# Minibinder variants against bacterial peptide deformylase

The target is bacterial peptide deformylase: MAEVVLPIAQDGEGILKLIAAKVSAKEFGSLWLRQLVQAMQMTMRYHHGVGIAAPQVYVSKRIIIVASRPNPRYPNAPEMSEIVMVNPEIITKSKESILGEEGCLSVVGTRGNVLRADKLVVEYYTVKGERRQQDFTGFPARIIQHEIDHLNGILFVSYL

The starting minibinder is: MEDRELIEKIVKFLREELGMTWQEIANLLIKLGVANEIAYKKYGLPKEISEKIQNLLKAMFEVVDEGMKE

A model of the two together, with the target as the first chain:
């Protein structure tokens, strides 16, 4: 069976500057959404990513994956269960910020230190449309802020 | 009706003549959606044409989804 690895949009491409559209109610649970998420997961894993946003694979929809785990790009990343977040929203951010190194599959060869809130409360939906609200701290919180920035047309290099 | 019948013929061709599994067709449709967006945003495909292609791909997903449930 052929694996689906999608092309990754690179810095300078207009799709990365758009405000991504929300996934509509009728799209939850659809074959299209399930297949897209699977393709995003495979694309992220192929490139040893700890997260990916749908605009990076040329789909301007509010879908992110958060998948912190140790890997060659982030050997000290804490382990977490992979989370697919549809229509994610940050409800609260801590006042405390942590400086930390980031890289991006859309900005090859560049890493840099970015200030991110240490703690978040995030509301999101599963692929099936089930509402979730969850707290995140540290590196997972960093990933979420990075990926949500992609949904708002913001690349991490804009903070450097 | 004419549009649906054409779509069903295309999916049937992929299944029967090309021997593609339902999963392989779904993967192809995802790739075609991405290629369509690239053609629109990067290579000047007119928006109206891109939207028609999106609608075609959506309809093909519906036929594939029905086939997978059988």
């Amino acid at each position: 069976m052929a694996e689906v690895v999608l092309p990754i949009a690179q810095d300078g491409e207009g799709i990365l500057k758009l405000i991504a559209a929300k996934v509509s109610a009728k799209e939850f649970g659809s074959l299209w959404l399930r297949q897209l998420v699977q393709a995003m997961q495979m694309t992220m894993r192929y490139h040893h990513g700890v997260g990916i946003a749908a605009p990076q694979v040329y789909v301007s929809k509010r879908i992110i994956i958060v998948a912190s785990r140790p890997n060659p790009r982030y050997p000290n990343a804490p382990e977490m269960s992979e989370i697919v977040m549809v229509n994610p929203e940050i409800i609260t951010k801590s006042k405390e910020s942590i400086l930390g190194e980031e890289g991006c599959l859309s900005v090859v060869g560049t890493r840099g230190n970015v200030l991110r809130a240490d703690k978040l409360v995030v509301e999101y939906y599963t692929v099936k449309g089930e509402r979730r609200q969850q707290d995140f701290t540290g590196f997972p919180a960093r990933i979420i802020q990075h990926e949500i920035d992609h949904l708002n047309g913001i690349l991490f290099v804009s903070y450097l | 009706m004419e549009d649906r019948e054409l779509i069903e013929k295309i999916v049937k061709f992929l299944r029967e003549e090309l021997g593609m599994t339902w999963q392989e067709i779904a993967n192809l449709l995802i790739k075609l959606g991405v290629a369509n967006e690239i053609a629109y945003k990067k290579y000047g495909l007119p928006k109206e044409i891109s939207e028609k292609i999106q609608n075609l791909l959506k309809a093909m997903f519906e036929v594939v989804d029905e086939g997978m449930k059988e």

Every structure here is computed, and every binding outcome is inferred from those models rather than measured.

## Binder helix 3 and target L31

Binder D65, in helix 3, rests against target L31. Is D65→P predicted to make the binder–target association less stable?

Result: Yes, the modelled association becomes less stable, and the binder can no longer be placed reliably on the target. Proline lacks a backbone amide hydrogen and probably disrupts the helix. The starting sequence remains the working design.

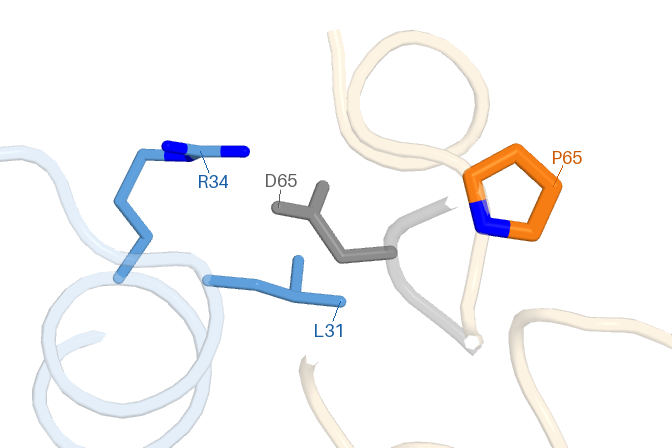
Binder D65→P with target L31 and R34, showing the old side chain in gray, the new one in orange and target residues in blue. These views use one predicted model apiece and draw its polar contacts as dashes; the text counts only contacts that most of the models share.

Binder F61, also in helix 3, lies against target L31 and W32, while binder E37 in helix 2 touches target I15 and Y58. What is E37→Q + F61→S likely to do to binding?

Result: It is predicted to diminish binding greatly, and the pair is dropped. No dependable arrangement of the complex emerges. Trading an aromatic ring for a small polar serine plausibly leaves a hydrophobic patch uncovered, though this variant cannot separate the two mutations.

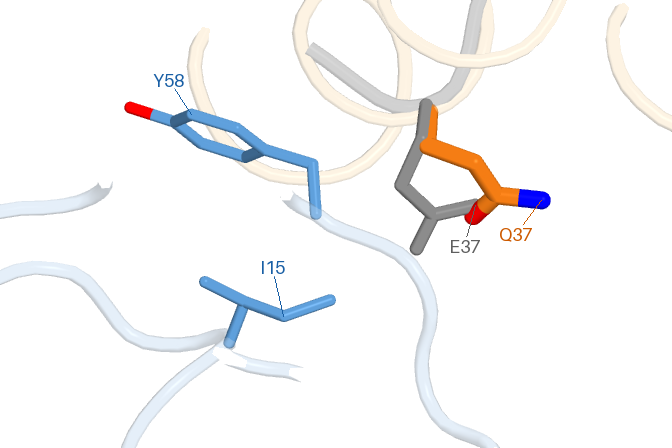
Binder E37→Q with target I15 and Y58, the variant laid onto the earlier design's pose.

## Binder helix 2 and the target's Y58 loop

Binder E37 meets target I15 and Y58, and a helical turn away, binder K41 only grazes target L18. Is the E37→N + K41→Y variant expected to bind more tightly than the working design?

Result: Yes, it is predicted to bind far more tightly, and it becomes the working design. Binder N37 stays against target Y58 and hydrogen-bonds to its backbone, while binder Y41 covers target I15 and L18. A broad ring probably suits these aliphatic side chains better than a charged lysine does, and the shorter asparagine may fit the loop more closely. Neither mutation can be credited alone.

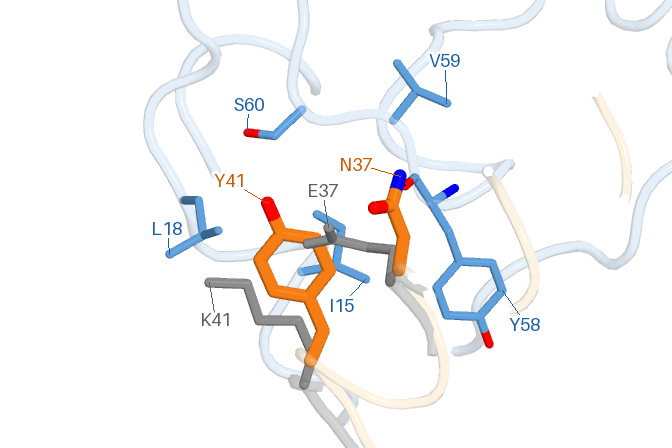
Binder E37→N + K41→Y with target I15, L18, Y58, V59 and S60.

Binder G33, in helix 2, has no persistent contact with the target. Does G33→F make this a better binder in the model?

Result: Yes, predicted binding improves, and the mutation is carried forward. The new ring meets target W32 and V59, probably filling hydrophobic space that glycine leaves empty. Replacing glycine may also steady the helix. Other contacts shift: binder I30 trades target L6 for V4, binder I38 takes over from binder V34 against target P7, and binder K58 gains a salt bridge to target E27.

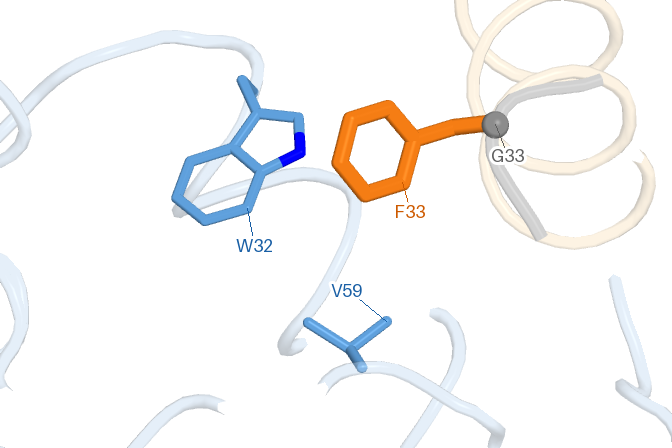
Binder G33→F with target W32 and V59.

## The edge near target W32, and the binder's ends

Binder K58, in helix 3, pairs with target E27 and touches target W32, but sits near the like charge of target K61. Binder E70, at the C-terminus, makes no lasting contact. Does K58→Y + E70→Q make the modelled association less stable?

Result: No, predicted stability is about the same, and neither mutation is kept. Binder Y58 still touches target W32, and binder Q70 stays free of the target. Losing the salt bridge may be offset by relief from the charge repulsion.

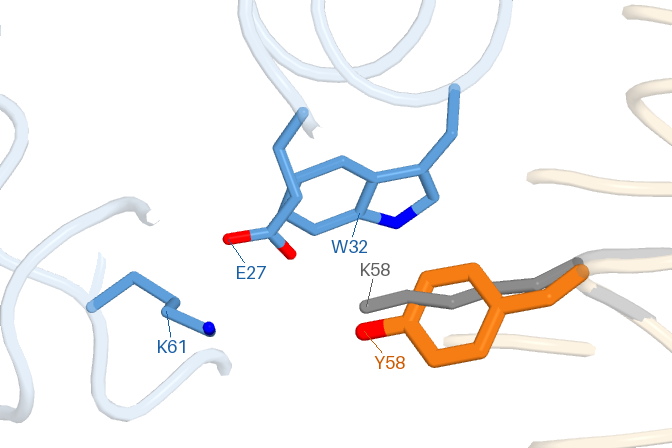
Binder K58→Y with target E27, W32 and K61.

The working design thus retains K58, beside target E27, W32 and K61. What is K58→Y alone likely to do to binding?

Result: Likely nothing, according to the prediction, so the lysine stays. Tyrosine gives up the salt bridge and leans on target W32, which seems to accept either an aromatic ring or the hydrocarbon stem of a lysine.

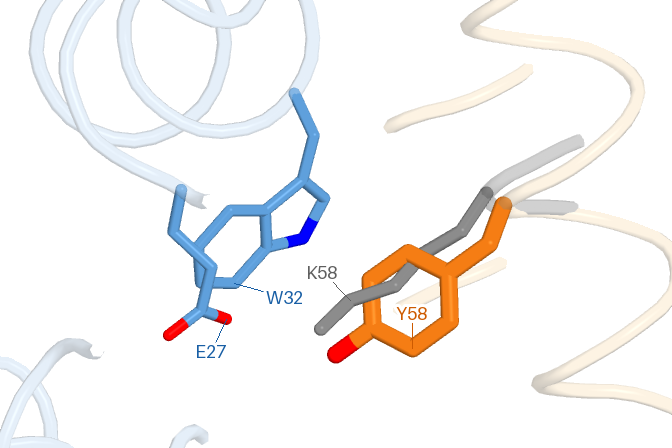
Binder K58→Y with target E27 and W32.

Binder E2 lies in the N-terminal loop without a regular target partner, while binder K58 engages target E27 and W32. Is the E2→T + K58→Y variant predicted to bind more tightly than the working design?

Result: No, about as tightly in the model, and it is set aside. Binder T2 finds no partner either, and binder Y58 again rests on target W32. The added mutation appears to leave the trade at position 58 unchanged.

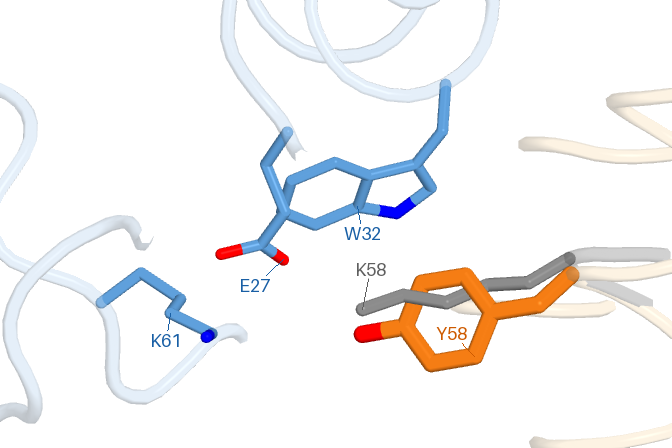
Binder K58→Y alongside target E27, W32 and K61.

Binder E70 ends the chain in a loop and has no steady hold on the target. Does E70→Q by itself make this a better binder in the model?

Result: No, predicted binding is essentially no different, and E70 stays. Glutamine also forms no lasting contact, so the charge of this side chain probably matters little to the interface.

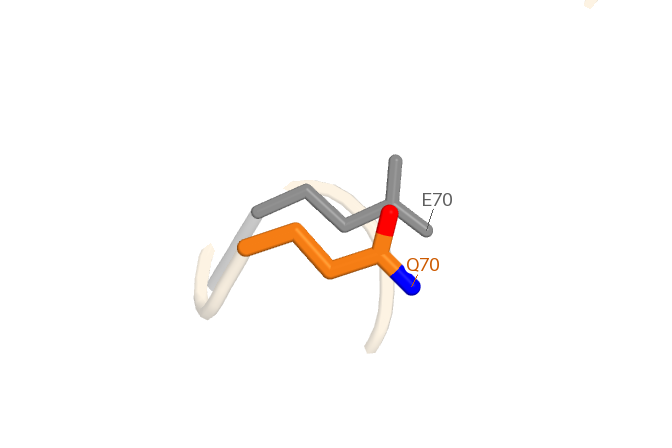
Binder E70→Q, with no target residue close enough to be drawn.

At the opposite end, binder E2 has no consistent contact with the target. Is E2→T alone expected to make the association less stable?

Result: No, computed stability is about the same, and the mutation is not adopted. Threonine remains off the interface. Together, the single mutations suggest that neither pair containing K58→Y hides a gain cancelled by a loss from its partner.

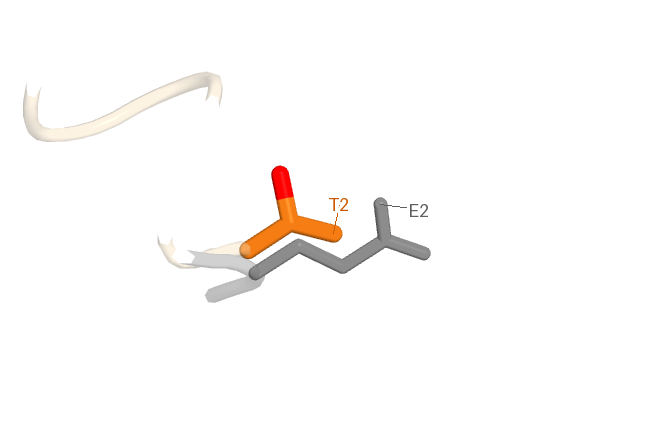
Binder E2→T, with no target residue near enough to appear.

## Across binder helices 2 and 3

Binder K42, in helix 2, lies against target E13 and forms a salt bridge with it. Binder V64, in helix 3, touches target L31. What is K42→E + V64→L likely to do to binding?

Result: It is predicted to diminish binding, so the working design stands. Binder E42 hydrogen-bonds to the backbone of target G14 but puts a negative charge against target E13, while binder L64 still meets target L31. Binder N27 loses a hydrogen bond to target Q35, and contact with target P7 passes from binder I38 back to V34. The charge reversal is the likeliest cause, although the larger leucine may contribute.

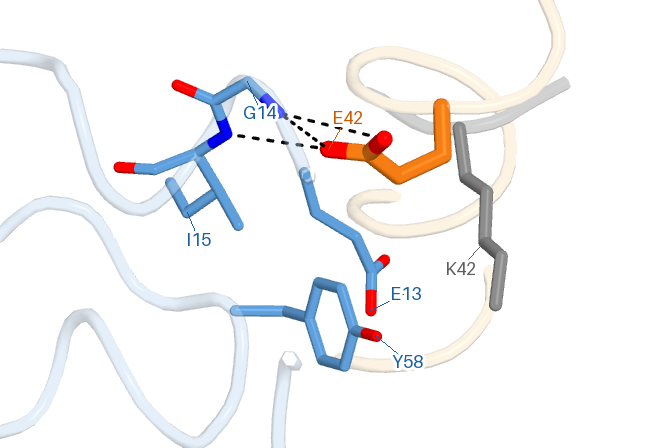
Binder K42→E with target E13, G14, I15 and Y58.

In the working design, binder F61 nestles among target L31, W32 and Q35. Is the F61→V variant expected to bind more tightly?

Result: No, it is predicted to bind less tightly, and F61 stays. Valine reaches target L31 and W32 but not Q35, and binder I30 also loses touch with target Q35. Hydrophobic character alone seems insufficient, since the small side chain covers less of the patch. Its β-branching may also suit the helix less well.

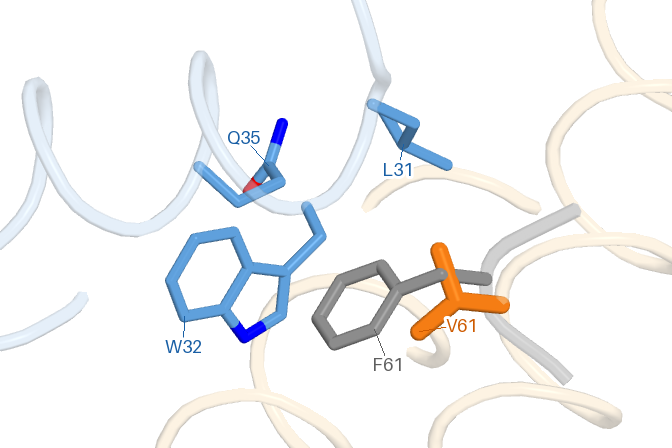
Binder F61→V with target L31, W32 and Q35.

Binder K12, in helix 1, makes no sustained target contact, while binder K58 touches target W32 between the charges of target E27 and K61. Does K12→D + K58→Y make this a better binder in the model?

Result: No, computed binding is much the same, and neither mutation is retained. Binder D12 stays clear of the target, and binder Y58 keeps the contact with target W32. This charge reversal is probably tolerated because it lies outside the interface.

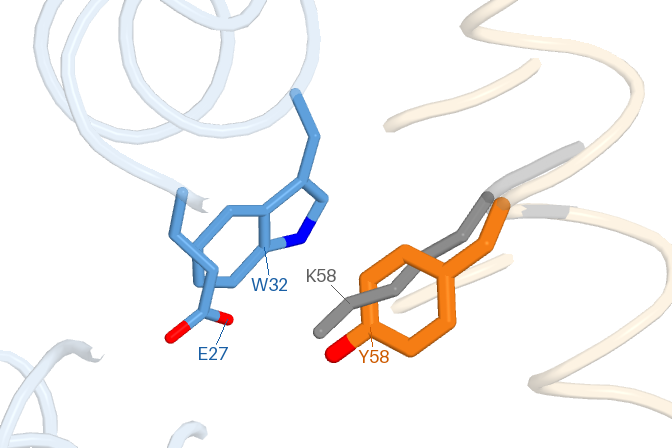
Binder K58→Y beside target E27 and W32.

## Polar contacts along binder helix 2

Binder N27 touches target V4 and hydrogen-bonds to target Q35 and to the backbone of target A2. Is N27→Q predicted to make the association less stable?

Result: No, modelled stability is about the same, and N27 stays. The longer amide preserves the contacts with target A2 and V4, but neither it nor binder Q23 now bonds to target Q35. Those hydrogen bonds may be worth little because water can replace them.

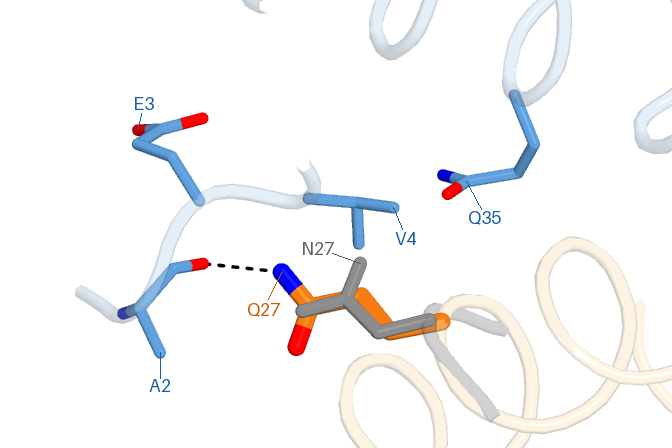
Binder N27→Q with target A2, E3, V4 and Q35.

Binder N37 sits against target Y58 and hydrogen-bonds to its backbone. What is N37→D likely to do to binding?

Result: Next to nothing is predicted to change, and N37 is retained. Aspartate, nearly the same shape, loses the hydrogen bond but still touches target Y58. This suggests that the earlier gain from E37→N + K41→Y depends on neither that bond nor a neutral side chain at position 37.

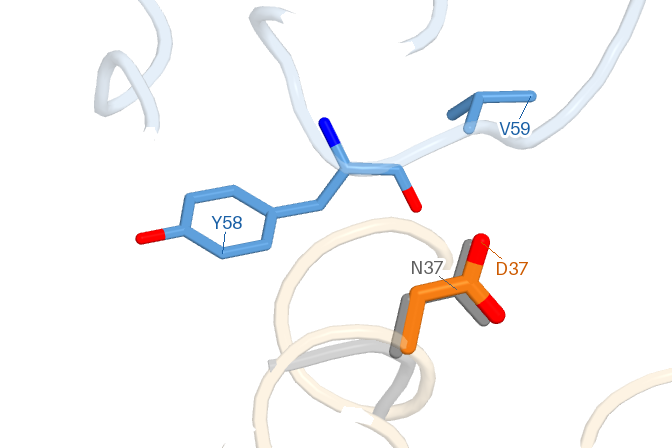
Binder N37→D with target Y58 and V59.

Binder Q23, early in helix 2, hydrogen-bonds to target Q35. Is the Q23→D variant predicted to bind more tightly than the working design?

Result: No, it is expected to bind about as tightly, and it is not carried forward. Aspartate gives up the bond and touches target M1 instead. Either the new contact compensates, or the original bond contributes little.

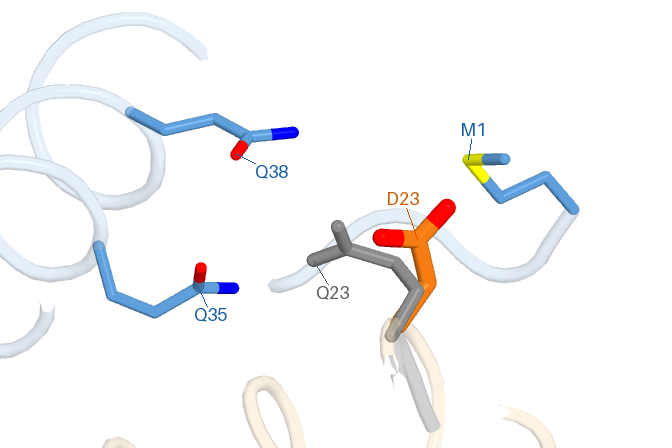
Binder Q23→D with target M1, Q35 and Q38.

Binder N27 links to target A2, V4 and Q35, while binder F61 in helix 3 covers target L31, W32 and Q35. Does N27→Y + F61→Y make this a better binder in the model?

Result: No, it is predicted to be a worse one, and both mutations are dropped. Binder Y27 touches target V4 and M42 but loses the asparagine's hydrogen bonds. Binder Y61 keeps the same neighbours, while binder I30 parts from target Q35. A bulky ring at position 27 may crowd the interface, or the added hydroxyl at position 61 may be costly to bury. The pair cannot distinguish these explanations.

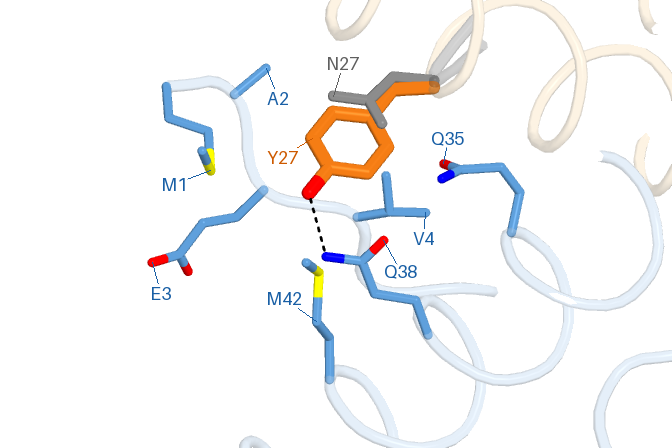
Binder N27→Y with target residues including A2, V4, Q35 and M42.

Binder N27 rests on target V4, with hydrogen bonds to target Q35 and the target's backbone at A2. Is N27→D expected to make the association less stable?

Result: No, predicted stability is about the same, so the working design is unchanged. Aspartate keeps the contact with target V4 and the bond to target Q35, losing the backbone bond. As with glutamine, a modest polar side chain seems adequate here even without every original hydrogen bond.

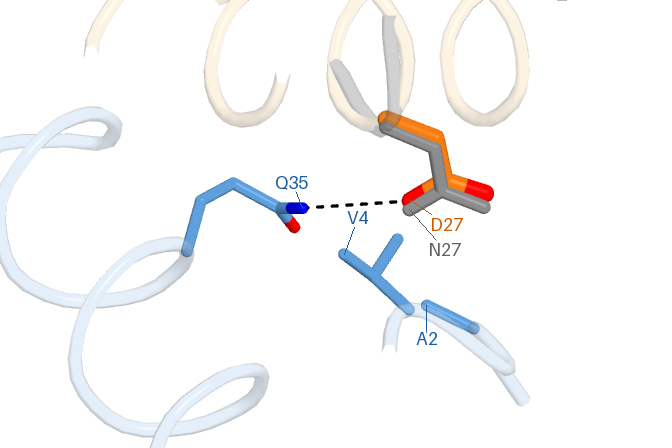
Binder N27→D with target A2, V4 and Q35.

## Binder helix 3 beside target L31 and R34

In the working design, binder D65 touches target L31 and forms a salt bridge with target R34. Binder M68 also leans on target L31. What is D65→K + M68→Y likely to do to binding?

Result: It is expected to diminish binding, and the pair is discarded. Both new side chains touch target L31, and binder K65 hydrogen-bonds to the backbone of target G29, but its positive charge now faces target R34. Turning attraction into repulsion probably explains the loss, though a cost from the tyrosine cannot be excluded.

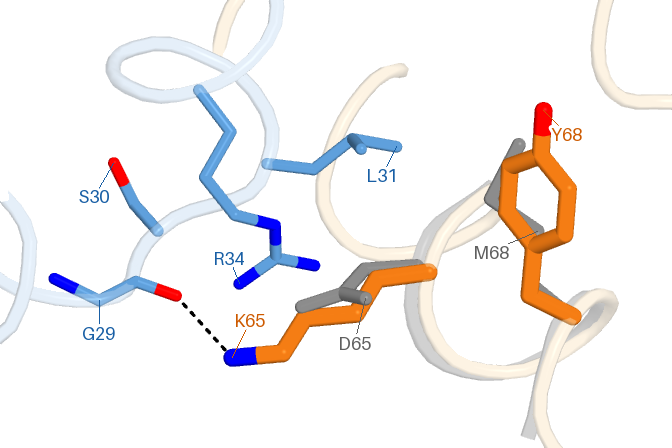
Binder D65→K + M68→Y with target G29, S30, L31 and R34.

Binder D65 lies against target L31 with its carboxylate paired to target R34. Is the D65→E variant predicted to bind more tightly than the working design?

Result: No, about as tightly in the model, and D65 stays. Glutamate preserves both interactions and adds a hydrogen bond to the backbone of target L31. Either acid seems to serve, and the contacts do not explain why the extra bond brings no gain.

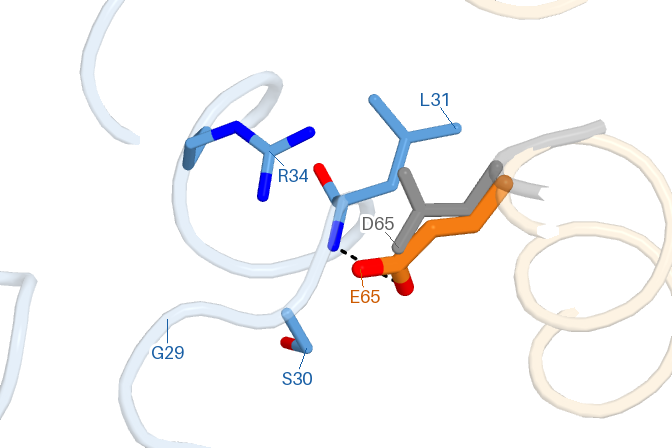
Binder D65→E with target G29, S30, L31 and R34.

## The whole interface

The best design overall carries G33→F + E37→N + K41→Y and is predicted to bind far better than the starting design.

Its sequence is: MEDRELIEKIVKFLREELGMTWQEIANLLIKLFVANNIAYYKYGLPKEISEKIQNLLKAMFEVVDEGMKE

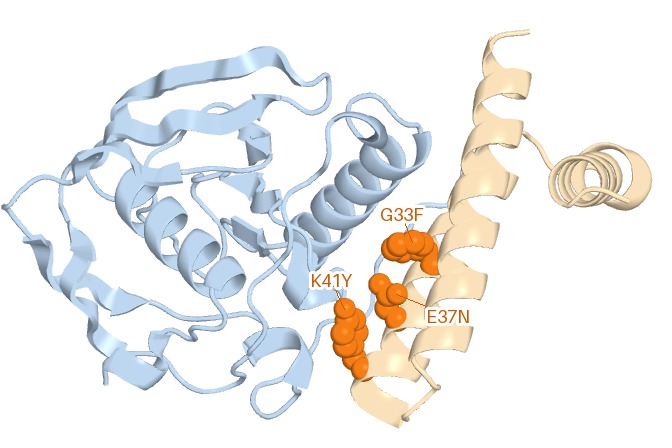
The whole final complex, with the target in pale blue, the binder in pale orange and the side chains that differ from the start as orange spheres.

The predictions favor aromatic side chains over this target's hydrophobic patches: binder F33 against target W32 and V59, and binder F61 against target L31, W32 and Q35. They also favor binder Y41 over target I15 and L18, together with a short asparagine or aspartate at binder position 37 beside target Y58. Binder I30, V34, I38, V64 and M68 extend this nonpolar face in the model, although no variant isolates their contributions.

Around that face, the predictions favor complementary charges, with lysine at binder position 42 opposite target E13 and either acid at binder position 65 opposite target R34. The evidence against reversing these charges comes from paired mutations. There is more freedom elsewhere: binder position 27 accepts asparagine, glutamine or aspartate, and the substitutions at binder positions 2, 12, 23, 58 and 70 make little predicted difference.

The models argue against proline at binder position 65 and against shrinking binder F61. They also disfavor tyrosines at binder positions 27 and 61 together, and variants that set a like charge against target E13 or R34.